# Substitutions in a nanobody against N-(5'-phosphoribosyl)anthranilate isomerase

The target is a bacterial N-(5'-phosphoribosyl)anthranilate isomerase.

Target sequence: MNVRVKICGITRRQDAEHAIACGADALGLVFYPGSPRYVELEAACRLVEGLPPFVSLVGLFVNADAETIRRTAAACRLDLVQLHGDESPEDCRLPGLKVIKALRVRDRQSLQRVDDYRVDGLLLDAWCPESYGGTGKTFDWELAAGLARRRPLILAGGLNPDNVAEAVRRVAPFAVDVSSGVESSPGIKDPAKVAAFIANARKNAPAEDGVGGGVNC

Starting nanobody, numbered sequentially: EVQLVESGGGVVQPGGSLRLSCAASGFTFSNQPMWWYRQAAGIERELIASIVRSGGIYYVKSVKGRFTISRDNSENTMYLQMNSLRAEDTGLYYCATVDPTSTSLIEPDHWGQGTLVTVSS

Predicted structure:
């Protein structure tokens, strides 16, 4: 099974186009003004205008009201919305929209109530790359793998080209998500890192089509 | 080392104006996202305005139309022009930015000391 890849924090058209050319399945646009990767609505709409089909556009929000979420999603023709704040399970009930709820490791209440979130995907934002190689703090692999077996899990937080293959192998997530791990500076993607991340996320994918290098930008 | 120094705070009557400055050093200022936060007594800091790498600008509803954020890359300085000040604008005003290597998705890494704005009759 080929893992899906989301490139989040897109702020420039050229970075969106490059990520798509490398085989990204989804692009993330951040509509939270406290983020270093925030894009204002009009700029986001210009950024995504005319992008090719078969790539999902995901808008990221933090504690935004439903009216703001719906207006933004309509204006930019978002395919999904990602709720990355303290949203309750009730807040995630947005009829007519596909919803990803981000669960932060530090938010133990959200993790304890994970089954209350009736959403289309769960994103686990707390991956710690330093503990992966036997240094620093160890991430709970069993928690992530357990969730991935029950729900469409998107693994995020601290992923980069060097650790993504191991994360995919250990967790078997539906998707992996990356933002800072493929940047040259906040909000500016590094084309080589984006290409390497996508390629490395799919190292264990079946080599069925013989185009393994075709989208390795 | 990243340093941010706010200035321009003071005491002003309701309806008055102030211009805050945030002098930045220790990093490449151009195109860095910059924020203004405000902290009233007994309340957590709130984001009131930002200017992002692309030049996009955000204002919280309570200040939109009254406050103007701008930057001068040649002086490594961000500004907040505050007009039509109200008593509820009283507070400590901070500028903020992120480290160029930051992994933070939703919070600034570096903060100034703050400059006090008091709106009183």
């Amino acid at each position: 099974m080929n893992v899906r890849v989301k490139i989040c924090g897109i702020t420039r058209r050229q970075d969106a186009e490059h990520a798509i050319a490398c085989g990204a399945d989804a692009l993330g646009l951040v509509f939270y003004p406290g983020s270093p990767r925030y894009v204002e609505l009009e700029a986001a709409c210009r950024l995504v205008e005319g992008l090719p089909p078969f790539v999902s556009l995901v808008g990221l929000f933090v504690n935004a009201d439903a009216e703001t979420i719906r207006r933004t999603a309509a204006a930019c023709r978002l395919d999904l919305v990602q709720l990355h704040g303290d949203e309750s399970p009730e807040d995630c009930r947005l009829p007519g929209l596909k919803v990803i709820k981000a669960l932060r490791v530090r938010d133990r209440q959200s993790l304890q109530r994970v089954d209350d979130y009736r959403v289309d995907g769960l994103l686990l934002d707390a991956w710690c790359p330093e503990s992966y190689g036997g240094t620093g703090k160890t991430f709970d692999w069993e928690l992530a793998a357990g969730l991935a077996r029950r729900r469409p899990l998107i693994l995020a937080g601290g992923l980069n080209p060097d650790n993504v293959a191991e994360a995919v192998r250990r967790v078997a997530p539906f998707a992996v998500d990356v933002s800072s791990g493929v940047e040259s500076s906040p909000g500016i993607k590094d084309p080589a890192k984006v290409a390497a991340f996508i390629a490395n996320a799919r190292k264990n994918a079946p080599a069925e089509d013989g185009v393994g290098g075709g989208v390795n930008c | 080392e990243v340093q941010l120094v706010e200035s321009g705070g003071g005491v002003v009557q309701p309806g008055g104006s102030l211009r805050l400055s945030c002098a930045a050093s220790g990093f490449t200022f151009s195109n860095q996202p910059m924020w203004w936060y405000r902290q009233a007594a007994g309340i957590e800091r709130e984001l009131i305005a930002s200017i992002v790498r692309s030049g996009g600008i955000y204002y919280v509803k309570s200040v939109k139309g009254r406050f103007t954020i701008s930057r001068d890359n040649s002086e490594n300085t961000m500004y907040l022009q505050m007009n039509s000040l109200r008593a509820e604008d009283t507070g400590l005003y901070y500028c903020a930015t992120v480290d160029p290597t930051s992994t933070s998705l939703i919070e600034p890494d570096h903060w100034g000391q703050g400059t006090l704005v008091t709106v009183s009759s």

All structures and binding effects described here, however reasonable they look, are computed rather than measured.

## Step 1: E107Y

E107Y, in the binder's CDR3, leaves predicted binding about the same. Glutamate only grazes target G34, and tyrosine only grazes target R104. The ring finds no firm seat, and some packing elsewhere is lost. The starting design remains the parent, the best design so far and the basis for the next substitution.

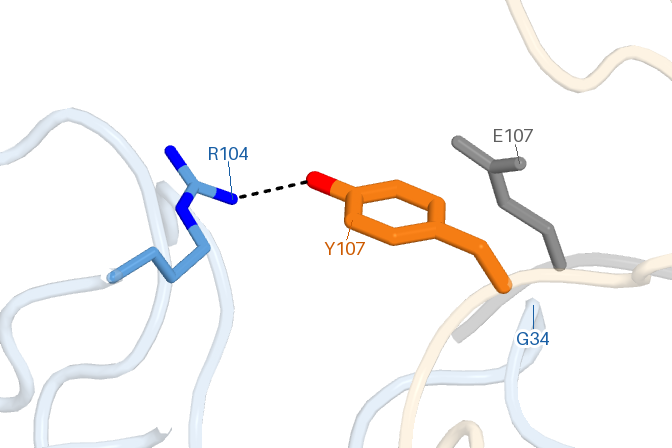
E107Y beside target G34 and R104, with the old side chain gray, the new one orange and target residues blue. Here and below, any dashes link polar atoms that lie close in one sampled model; the text counts only contacts that most of the models share.

## Step 2: W35I

With W35I in CDR1, the nanobody is predicted to bind more weakly. Tryptophan hydrogen-bonds to the backbone of target P33 and lies against G34, S35 and P36 of the same loop. The variant cannot be placed reliably, plausibly because isoleucine has neither the broad ring nor its NH donor. W35 stays.

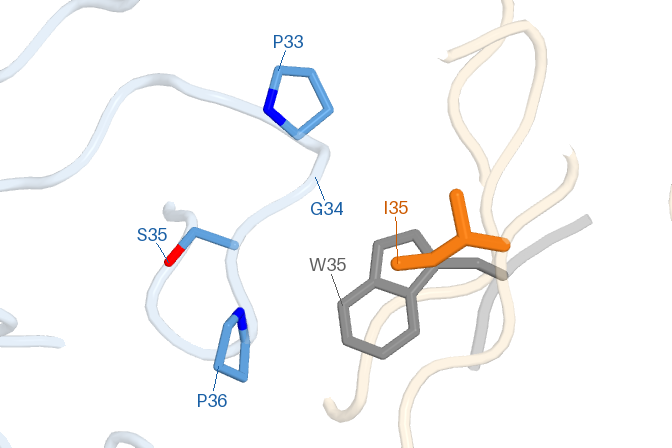
W35I with target P33, G34, S35 and P36.

## Step 3: R53S+L105F

Pairing R53S in CDR2 with L105F in CDR3 gives a variant predicted to bind worse, and it is dropped. In the parent, R53 rests on target I188, while L105 meets target H84 and makes a backbone hydrogen bond to target S35. Without a dependable model of the new complex, neither the shortened side chain nor the bulkier one can be singled out.

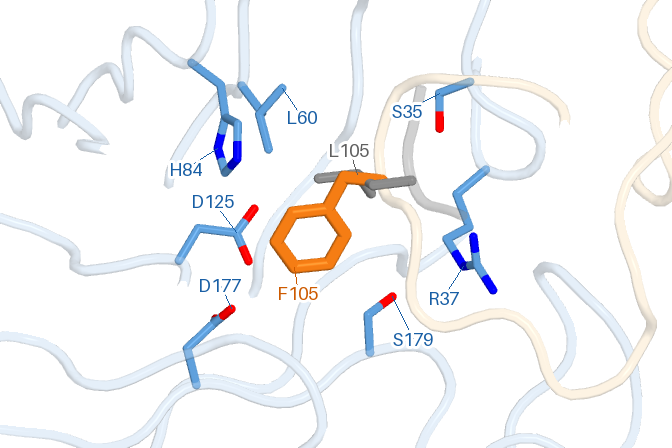
L105F among target residues including S35, L60 and H84.

## Step 4: W35V+V98I

W35V in CDR1 together with V98I in CDR3 is predicted to bind more weakly, so the parent stands. Binder V98 normally sits against target P36 and P186, but the variant's contacts are uncertain. Losing the tryptophan could be enough, as step 2 suggests, although the effect of isoleucine is not isolated.

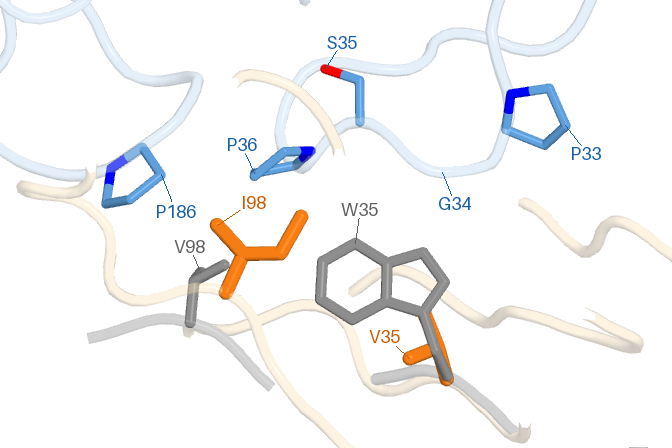
W35V+V98I laid onto the parent's pose, with target P33 to P36 and P186.

## Step 5: S102N

The CDR3 variant S102N is predicted to bind better and becomes the parent. Serine merely brushes target R37 and S180, whereas asparagine hydrogen-bonds to R37 through both backbone and side chain. The longer reach of the amide probably helps it engage the arginine, outweighing lost packing between binder P33 and target P36.

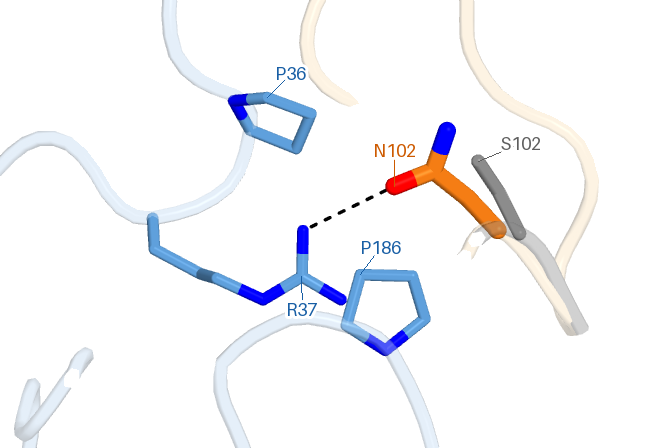
S102N with target P36, R37 and P186.

## Step 6: E107M

After E107M in CDR3, the nanobody is predicted to bind more tightly, and methionine is carried forward. Both side chains only skim target G34 and P36, so local contacts do not explain the gain. It may be indirect: framework L47 now meets target Y32 and G34, and binder S54 hydrogen-bonds to target E40.

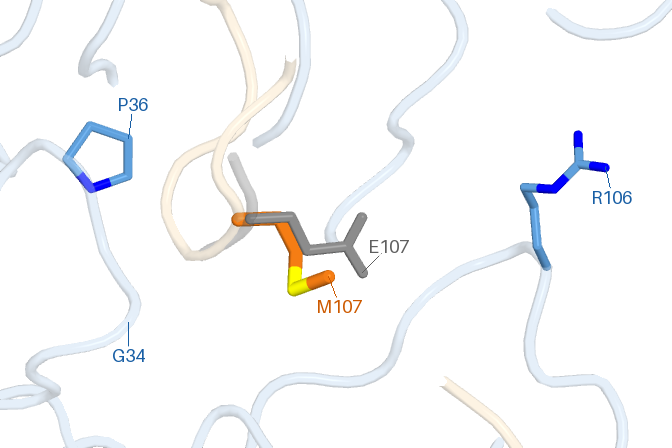
E107M with target G34, P36 and R106.

## Step 7: Y58F

Y58F in CDR2 makes no appreciable difference to predicted binding and is not kept. Tyrosine lies against target P33 and Y38 and hydrogen-bonds to the latter, while phenylalanine retains only the P33 contact. The hydroxyl seems to add little, perhaps because water is an equally good partner.

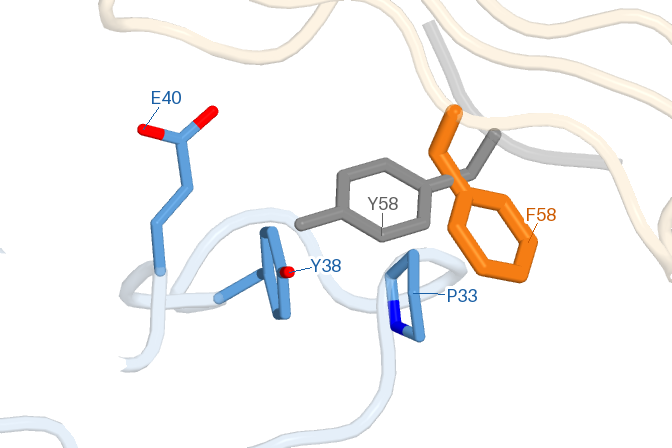
Y58F with target P33, Y38 and E40.

## Step 8: I106V

The CDR3 variant I106V is predicted to bind about as well as the parent, which is retained. Isoleucine touches target Y32, V62 and H84. Valine, one carbon smaller, gives up H84, and binder Y58 stops packing against target Y38. A beta-branched side chain covering Y32 and V62 appears sufficient.

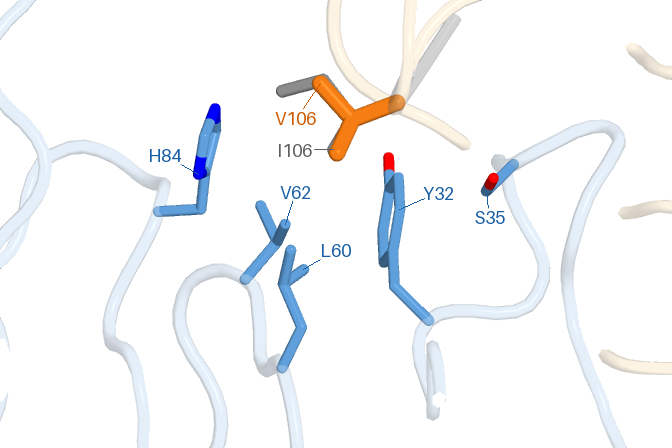
I106V among target residues including Y32, V62 and H84.

## Step 9: L105V

Predicted binding is essentially unchanged by L105V in CDR3, so leucine stays. It reaches C8 and L60 on the target's strands, whereas valine meets L60 and H84, and binder T103 loses its contact with target S180. Both keep the backbone hydrogen bond to target S35, which may explain why either aliphatic shape serves.

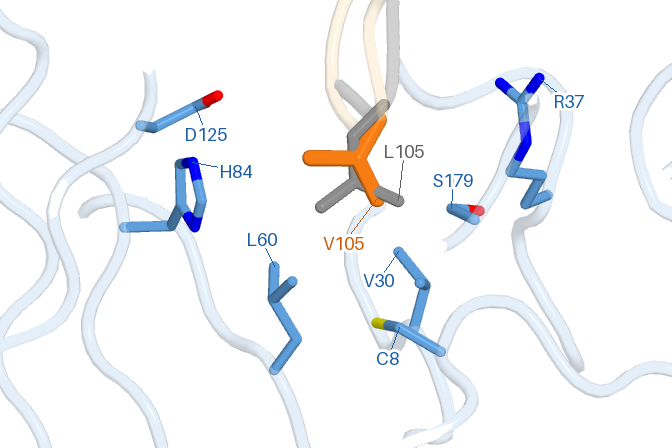
L105V among target residues including C8, L60 and H84.

## Step 10: N102D

With N102D in CDR3, the nanobody is predicted to bind far worse, and asparagine is retained. The parent's N102 hydrogen-bonds to target R37 and rests against P186, but no trustworthy arrangement emerges for the variant. Aspartate might seem a natural partner for arginine. One possible reason it is not here is that stripping water from a carboxylate costs more than the pairing returns.

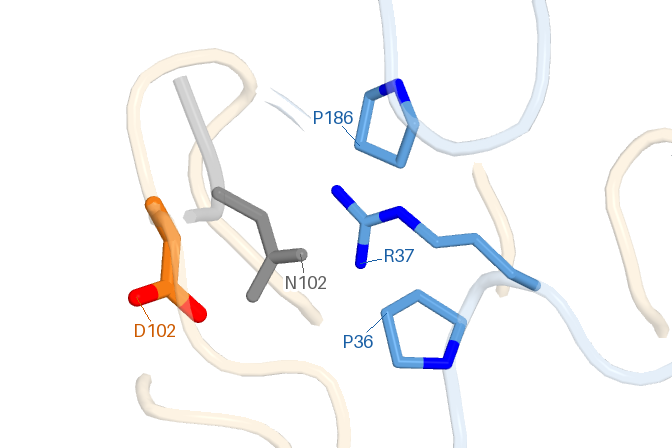
N102D with target P36, R37 and P186.

## Step 11: S54E+I106L

Combining S54E in CDR2 with I106L in CDR3 yields a design predicted to bind more weakly, and neither is adopted. Serine's hydrogen bond to target E40 disappears, and glutamate finds no lasting partner. Leucine preserves contact with target Y32, V62 and H84, though binder L47 loses target Y32 and G34. Repulsion between binder E54 and target E40 is a reasonable suspect, but leucine may contribute.

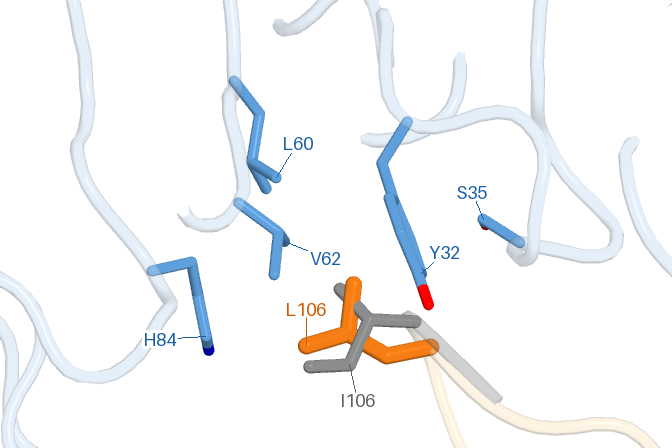
I106L among target residues including Y32, V62 and H84.

## Step 12: Y58K+D99G

Y58K in CDR2 with D99G in CDR3 is predicted to bind better, and both enter the parent. Lysine gives up the hydrogen bond to target Y38 but still lies along P33 and Y38, and it also reaches the acidic E40. Binder position 99 hardly meets target P186 before or after, and binder N102 stops packing there. Charge complementarity or added backbone freedom could help, but this step cannot separate them.

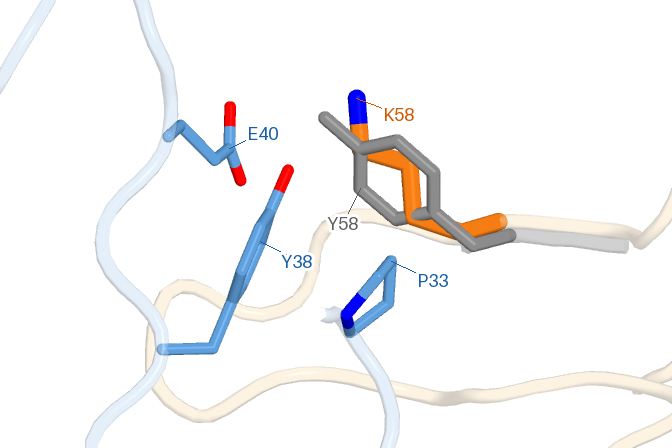
Y58K with target P33, Y38 and E40.

## Step 13: N102S+I106L

The CDR3 pair N102S+I106L is predicted to bind worse and is set aside. Serine keeps the backbone hydrogen bond to target R37 but loses the side-chain one. Leucine holds target V62 and H84 while releasing Y32. Binder T103 and L105 also lose target S180 and L60, respectively. Step 5 suggests that removing asparagine matters, though leucine's share remains unknown.

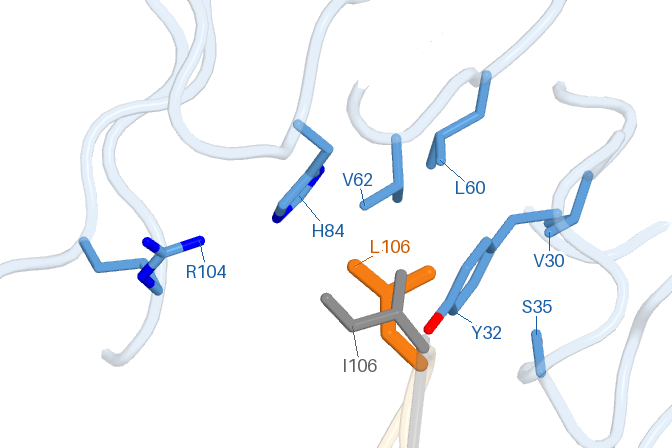
I106L with target residues including Y32, L60, V62 and H84.

## Step 14: W35F+I106Y

Carrying W35F in CDR1 and I106Y in CDR3, the nanobody is predicted to bind far more weakly, so the parent stands. Phenylalanine cannot donate tryptophan's hydrogen bond to target P33, and tyrosine may crowd the space that isoleucine fills among target Y32, V62 and H84. Both explanations are tentative, since the substitutions come together and the variant's placement is unreliable.

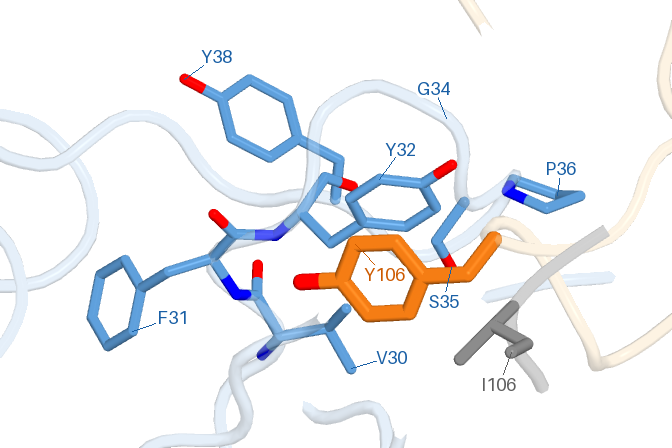
I106Y laid onto the parent's pose, with target residues including V30, Y32 and S35.

## Step 15: M107E

The CDR3 reversion M107E is predicted to bind worse, and methionine stays. Either residue makes only glancing contact with target G34 and P36, so the contacts again offer no explanation. The result agrees with step 6. Removing charge is probably not the whole of methionine's advantage, because neutral tyrosine brings no gain in step 1.

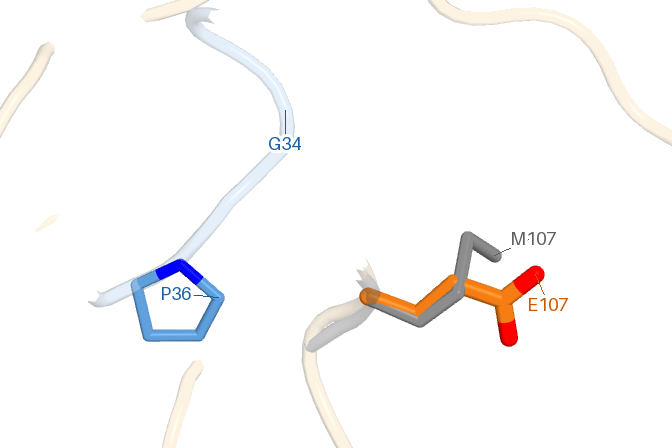
M107E with target G34 and P36.

## Step 16: K58V

K58V in CDR2 is predicted to bind much like the parent, which keeps its lysine. Valine covers target P33 and Y38 but no longer reaches E40. Binder Y37 gains a hydrogen bond to the backbone of target G34, while binder S50 loses one to target P33. The positive charge therefore looks dispensable, a caution against crediting lysine alone in step 12.

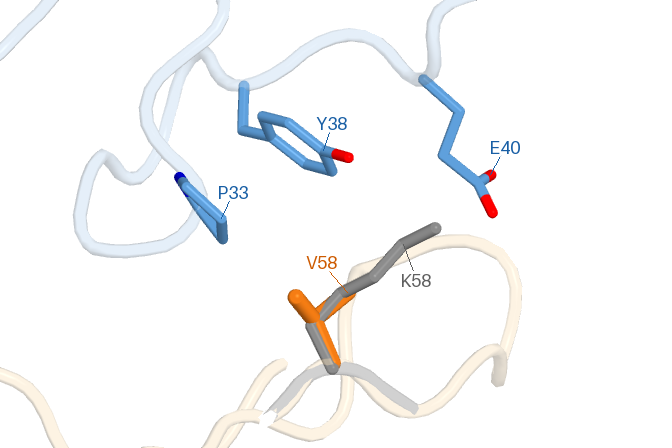
K58V with target P33, Y38 and E40.

## The resulting design

The best design in the series is that of step 12, carrying Y58K+D99G+S102N+E107M. It is predicted to bind far better than the starting nanobody, and its interface is modelled with confidence.

Final sequence: EVQLVESGGGVVQPGGSLRLSCAASGFTFSNQPMWWYRQAAGIERELIASIVRSGGIKYVKSVKGRFTISRDNSENTMYLQMNSLRAEDTGLYYCATVGPTNTSLIMPDHWGQGTLVTVSS

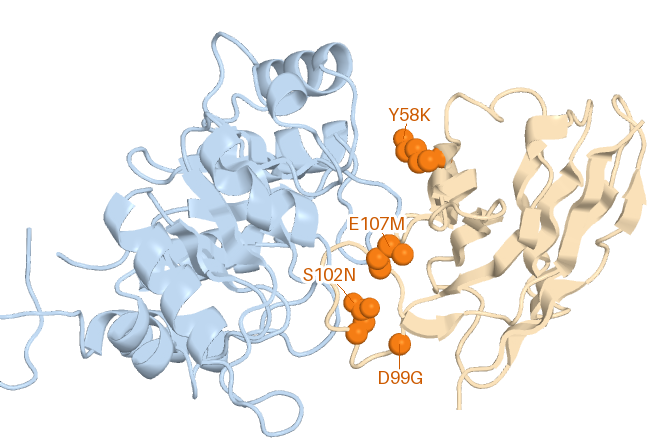
The whole final complex, with the target pale blue, the binder pale orange and side chains that differ from the start as orange spheres.

## What this target wants from a binder

The predictions favor a binder that grips the target loop from Y32 to E40. Tryptophan at binder position 35 supplies a broad face and a hydrogen bond to that loop's backbone, and every variant lacking it fares worse. At binder position 102, neutral asparagine suits target R37 better than serine and far better than aspartate. Backbone hydrogen bonds from binder S104 and L105 to target R37 and S35 reinforce the grip.

Aliphatic side chains suit binder positions 105 and 106, which cover target C8, L60, Y32, V62 and H84, and valine is tolerated at either. Small, polar S54 on the binder pairs with target E40. Binder position 58 accepts varied side chains, all touching target P33. Methionine is favored at 107 for reasons the contacts leave open, while glycine at 99 is supported only as part of a pair.

The predictions argue against replacing W35 and against aspartate at 102 or glutamate at 107. S54E, R53S, V98I, L105F, I106L and I106Y also call for caution, although each is seen only alongside another substitution.